User: The target is the ribosomal processing cysteine protease Prp from Tissierellia, possibly a single domain of it: MIKVKIYKDSYLIKGFTISGHANFKPYGDDIVCAAVSILGYTALKSLMDVCNIDEDQILYKIDEDTGYMDVRLPDILDESLLKDTQIVLNTFLVGIKLLIESYPKYIILKYRGGVSDD
The starting binder is a nanobody: QVQLVESGGGLVQAGGSLRLSCAASGIKVSTIIMAWYRQDPGKQRALVARISPGLGTKYDDSVKGRFTISRDNAKNTVHLQMNSLKPEDTAVYYCNARDTIAGADYWGQGTQVTVSS

Predicted structure:
């Protein structure tokens, strides 16, 4: 089961985490894991390359061995950049929901309020 | 407890090569941003090279094409291969580990690189 957590503050997406394994196919051939992974990397890279946010301002951690990804916007971000980040992060959420429609037993989506998972 | 220990510095003639190593404990080098910085006397540390999990590498313009940062995940070690060294590359080089989620930076004690003309 892949768990995707979306961190929201009011209606603004502040970040996401991806954890766990789909167990759809053997490790290395799991297309559900691959699909979630590319959505996560694309979102993170798009914050940098499409929204032009400096990598040093993005809070992130990745453990490829466990399939873990944690991506968060900084607490202070230029308001001129905020709209673009919401397009990227909402597009990520759309992609996750499309995958859940196709693979409902392998992906769970959770919402969290505030700035911290813990 | 996080520790970073640099090695591989020394004296080399211009045009030569050195390989710096950073052995890490208390963290996985594969999961966080790892970097090499340099420090000139009286100046703040400046980024030389960075390797980010899943996002590749970034280099200062002055070292592009000459230096290569890499990770050995099995040994939990980061390397800086320094080729075509120039006298202006002379500095103390520091290994850095950045956990942006925890808001923590970790630094080694540095290794001296001296390039003679």
């Amino acid at each position: 089961m892949i768990k995707v957590k979306i961190y929201k503050d009011s209606y603004l997406i502040k970040g996401f985490t991806i954890s766990g394994h789909a167990n759809f196919k053997p490790y290395g051939d799991d297309i559900v894991c691959a699909a979630v992974s590319i959505l996560g990397y694309t979102a993170l890279k798009s914050l940098m390359d499409v929204c032009n946010i400096d990598e040093d301002q993005i809070l992130y951690k990745i453990d490829e061995d466990t399939g873990y990804m944690d991506v968060r916007l900084p607490d202070i971000l230029d308001e001129s950049l905020l709209k673009d980040t919401q397009i990227v992060l909402n597009t990520f959420l759309v992609g996750i929901k499309l995958l859940i429609e196709s693979y409902p037993k392998y992906i769970i989506l959770k919402y969290r309020g505030g700035v911290s998972d813990d | 407890q996080v520790q970073l220990v640099e090695s591989g510095g020394g004296l080399v003639q211009a045009g030569g090569s050195l390989r710096l190593s950073c052995a890490a404990s208390g963290i996985k080098v594969s999961t966080i941003i790892m970097a090499w910085y340099r420090q000139d006397p009286g100046k703040q540390r400046a980024l030389v090279a960075r390797i980010s999990p899943g996002l590749g590498t970034k280099y200062d313009d002055s070292v592009k094409g000459r230096f290569t940062i890499s990770r050995d995940n099995a040994k939990n070690t980061v390397h800086l291969q320094m080729n075509s060294l120039k006298p202006e590359d002379t500095a103390v080089y520091y290994c850095n580990a950045r956990d942006t989620i925890a808001g923590a930076d970790y630094w080694g004690q540095g290794t001296q690189v001296t390039v003679s003309s």
Where does it sit?

Model: The target's site spans strand residues L59 to D63, D70 and R72, helical Y41, L44, K45, M48, E55 and D56, and nearby loops. Numbering is sequential along each chain, not by an antibody scheme. All structures and outcomes here are computed, not measured.

User: Each candidate is compared with the best so far, the working design, and every swap is in the binder. What does T31D do in CDR1?

Model: T31 lies against target I62 and D63, with a backbone-to-backbone hydrogen bond to I62. The candidate is inferior by the score. It has no reliable pose, perhaps because target D63 repels the new carboxylate.

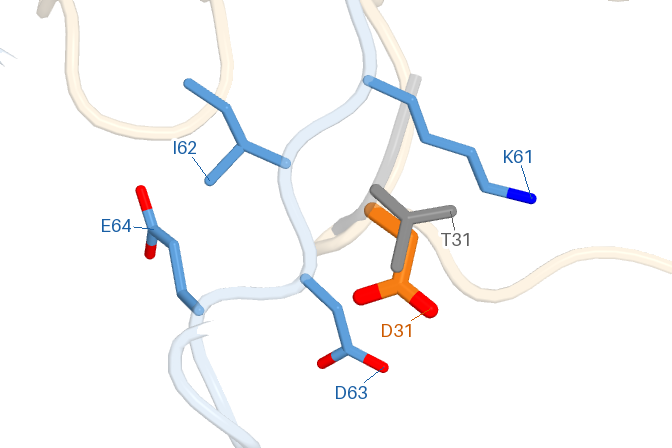
T31D near target I62 and D63, with the old side chain gray, the new one orange and target residues blue. Throughout, dashed lines are the polar contacts of just the one model drawn; only those that persist from model to model count as bonds in the text.

User: And I101E in CDR3?

Model: I101 rests on target L59, Y60 and D70. Predicted affinity is essentially unchanged, so the working design stays. E101 makes no lasting contact, and binder T100 loses its hydrogen bond to target Y60's backbone. New packing may compensate: binder R50 against target E55, and binder S52 and T100 against Y60.

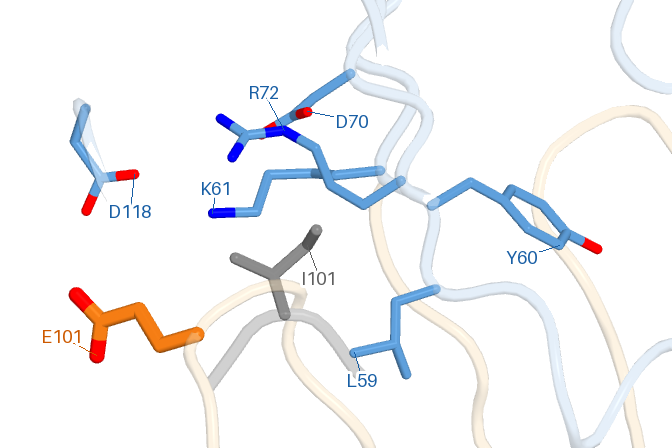
I101E beside target L59, Y60 and D70.

User: What about G54H in CDR2?

Model: G54 only grazes target Y41 and E64. This swap is expected to reduce affinity. The pose becomes uncertain; the ring may crowd the site, or the loop may need glycine's backbone freedom.

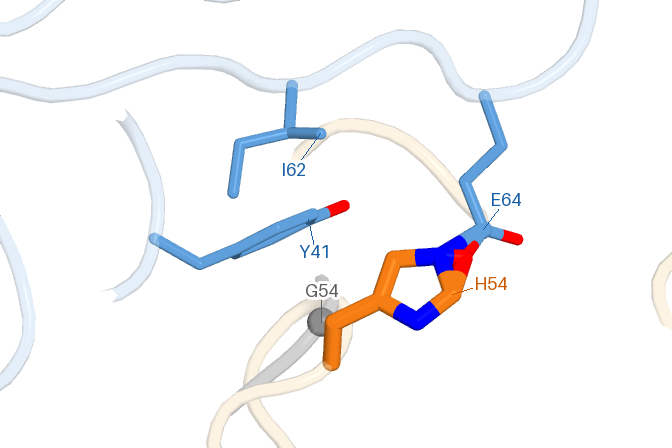
G54H near target Y41, I62 and E64.

User: How does D99Y fare in CDR3?

Model: D99 forms a salt bridge with target K61. By the score, tyrosine is inferior. No dependable pose emerges, plausibly because a neutral ring cannot replace that charge pair.

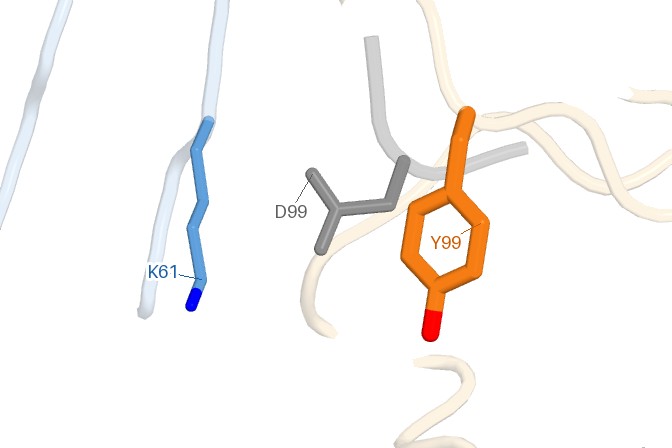
D99Y beside target K61.

User: And L55F with T57A, both in CDR2?

Model: L55 nestles against target L44, M48 and Y60, while T57 has no persistent contact. The pair is expected to enhance affinity and becomes the working design. F55 meets L44, K45 and Y60, A57 stays out of contact, and binder S52 loses its hydrogen bond to Y60. An aromatic ring may cover this largely hydrophobic patch better, though neither swap is tested alone.

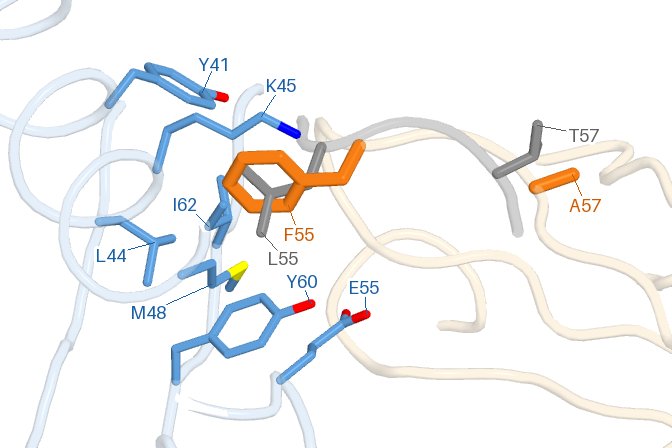
L55F and T57A with target L44, K45, M48 and Y60.

User: What happens with P53K?

Model: P53, in CDR2, now presses on target Y60 and I62. The candidate is far inferior by the score. The model cannot place it confidently, which suggests this spot favors proline's compact, rigid ring over a long polar chain.

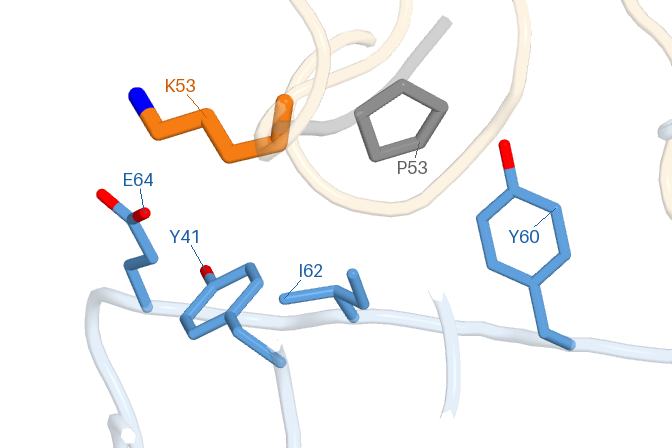
P53K near target Y60 and I62.

User: And K28H with F55D?

Model: K28, in CDR1, pairs with target D63, and F55 leans on target L44, K45 and Y60. Together the swaps are expected to reduce affinity sharply. No clear pose remains. Histidine is mostly uncharged and aspartate suits hydrophobic surfaces poorly, so either could be responsible.

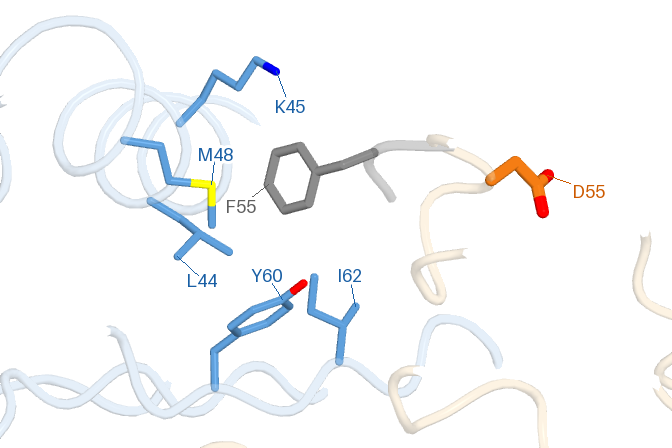
F55D, laid onto the earlier design's pose, near target L44, K45 and Y60.

User: What about K28G with I101P?

Model: K28 bridges to target D63, and I101 covers target L59, Y60 and D70. The result is much inferior by the score, with an unresolved pose. Glycine removes a charge pair, and proline may distort CDR3. Since glutamate is tolerated at 101, lost isoleucine packing alone seems an unlikely cause.

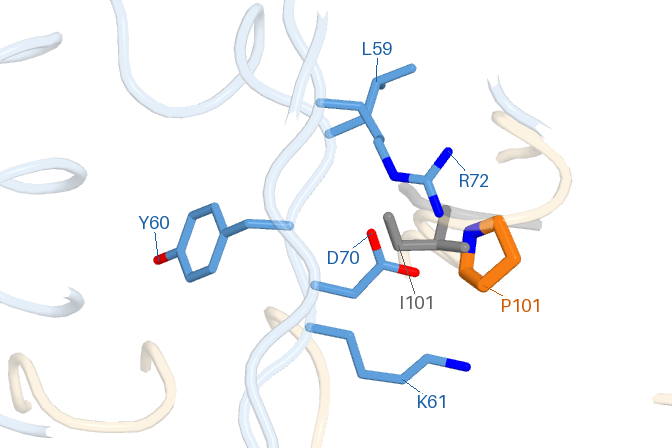
I101P beside target L59, Y60 and D70.

User: How about S30I with I33L in CDR1?

Model: S30 brushes target I62, and I33 sits against target E55 and Y60. A large reduction in affinity is expected. The placement is unreliable; added bulk at 30 or altered branching at 33 might spoil the fit.

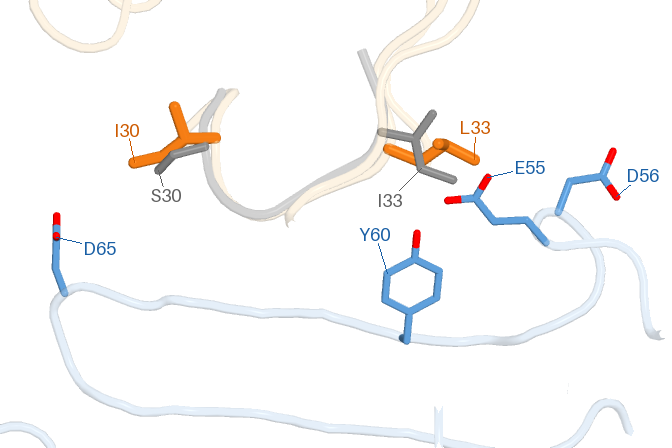
I33L and S30I with target E55, D56, Y60 and D65.

User: And K28R with R50K?

Model: K28 pairs with target D63, while R50, in CDR2, bridges to both target E55 and D56. The score marks this candidate as inferior. It lacks a trustworthy pose despite keeping both charges, so geometry may matter: lysine could struggle to span two acids as arginine does. The K28 swap could also contribute.

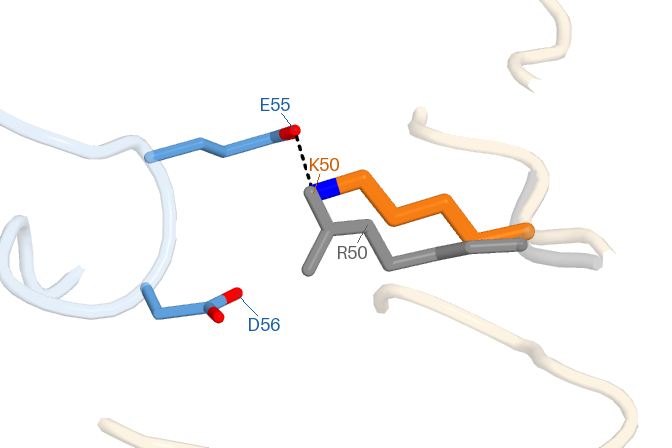
R50K beside target E55 and D56.

User: What does I33R with R98Y do?

Model: I33 contacts target E55 and Y60, and R98, in CDR3, forms a salt bridge with target D56. The pair is expected to reduce affinity greatly. No pose is well supported. Tyrosine gives up the charge pair and arginine may crowd Y60, but their effects cannot be separated.

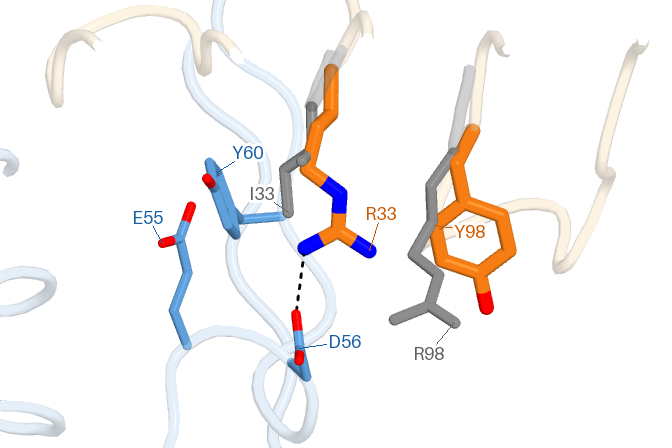
I33R and R98Y near target E55, D56 and Y60.

User: And D99W?

Model: D99 still pairs with target K61. Tryptophan is far inferior by the score. As with tyrosine, the pose is uncertain, consistent with a need for a small acid here.

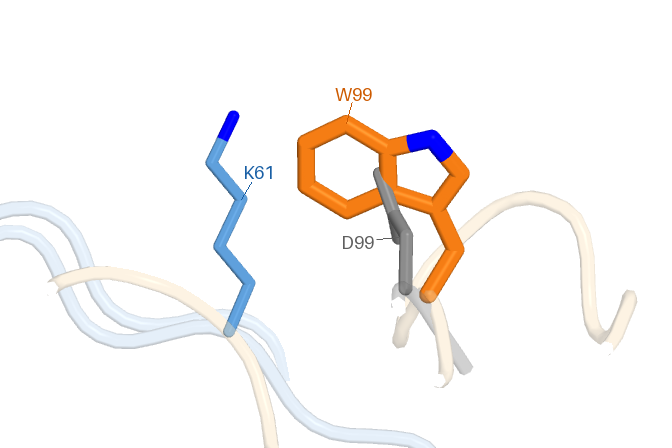
D99W beside target K61.

User: What about F55W with D99R?

Model: F55 rests on target L44, K45 and Y60, and D99 bridges to target K61. Expected affinity is steeply reduced, and no convincing pose forms. Arginine puts like charge opposite K61, and the other replacements of D99 also lose ground, so tryptophan's own effect is unknown.

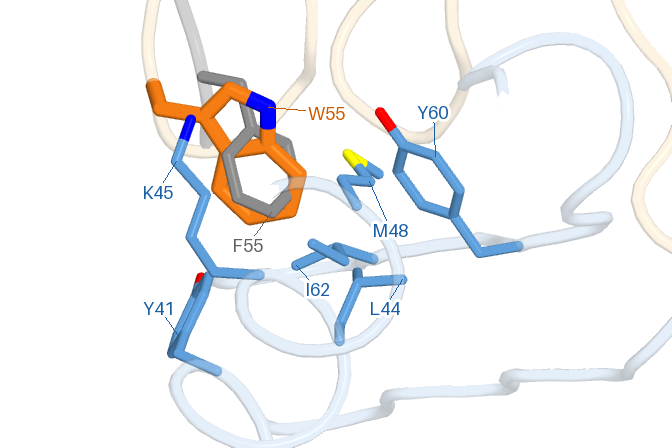
F55W near target L44, K45, M48 and Y60.

User: How does D105E fare in CDR3?

Model: D105 makes no sustained contact with the target. This candidate is superior by the score and becomes the working design. E105 also stays clear, but binder I101 gains packing against target K61. A subtle loop shift is possible, though the contacts offer no direct explanation.

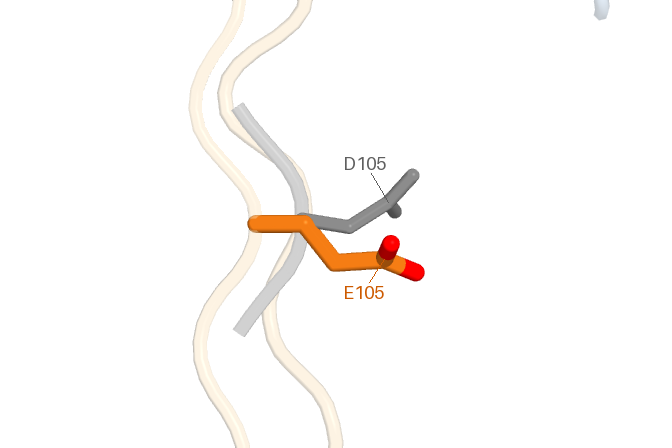
D105E, with no target residue close enough to draw.

User: And V29S in CDR1?

Model: V29 has no regular contact with the target. The swap is expected to enhance affinity and is carried forward. S29 makes none either, while binder K28 now packs against target D63 as well as pairing with it. The smaller neighbor may let the loop settle closer.

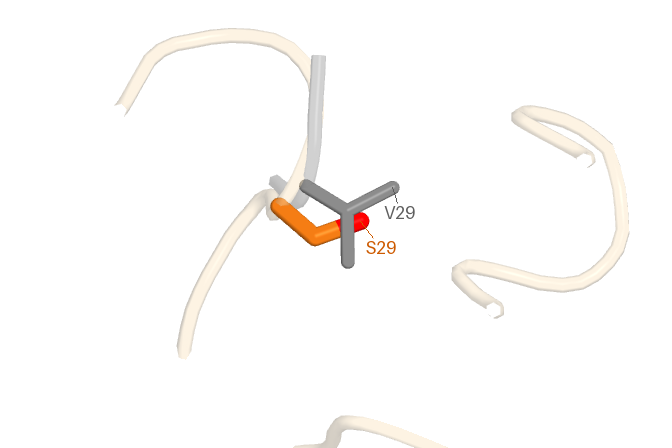
V29S, with no target residue near enough to draw.

User: What about K28R with P53Q?

Model: K28 now lies against target D63 and bridges to both D63 and D65, while P53 touches target Y60. By the score, the candidate is greatly inferior. Its pose is undetermined. Losing proline may suffice, as P53K suggests, but K28R is never tested alone.

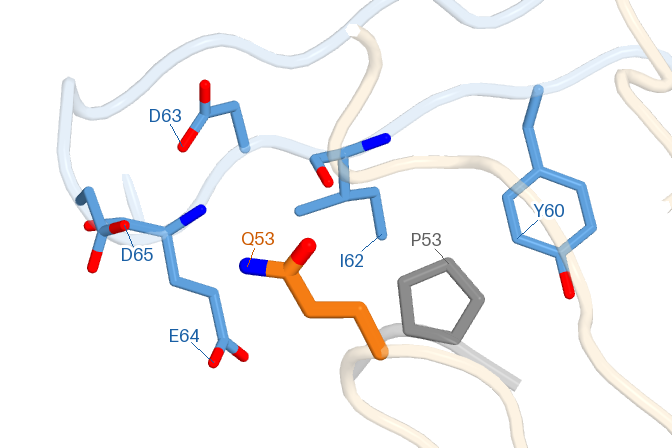
P53Q, laid onto the earlier design's pose, near target Y60 and I62.

User: Which design comes out best?

Model: It carries V29S, L55F, T57A and D105E, and is far superior to the start by the score, with a moderately confident predicted interface. Its sequence is: QVQLVESGGGLVQAGGSLRLSCAASGIKSSTIIMAWYRQDPGKQRALVARISPGFGAKYDDSVKGRFTISRDNAKNTVHLQMNSLKPEDTAVYYCNARDTIAGAEYWGQGTQVTVSS

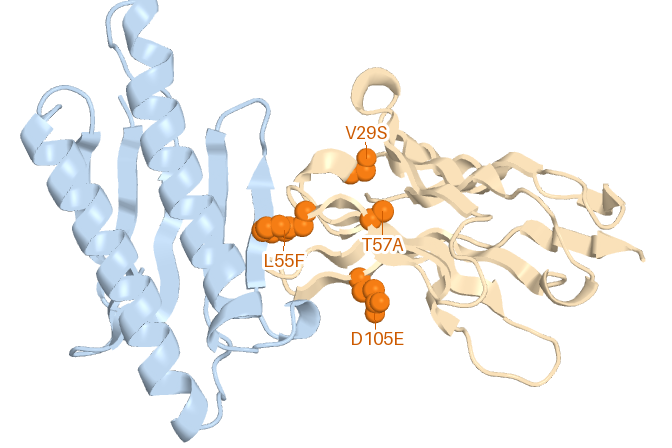
The final complex, with the target pale blue, the binder pale orange and side chains differing from the start as orange spheres.

User: What does this target want from a binder?

Model: The predictions favor a hydrophobic center flanked by matched charges. Binder I33, P53 and F55 gather around target Y60, with F55 extending to L44, K45 and M48. Binder T31 and T100 hydrogen-bond to the target strand's backbone at I62 and Y60.

Around these, they favor an acid at binder 99 facing target K61, and basic residues facing the target's acids: K28 to D63 and D65, R50 to E55 and D56, K58 to E55, and R98 to D56. The evidence is firmest for D99, since K28, R50 and R98 change only in paired swaps and K58 is untested.

They disfavor an acid at binder 31, histidine at 54, long polar chains at 53 and aromatics at 99. Position 101 tolerates glutamate, and modest swaps at 29 and 105 appear to help without touching the target.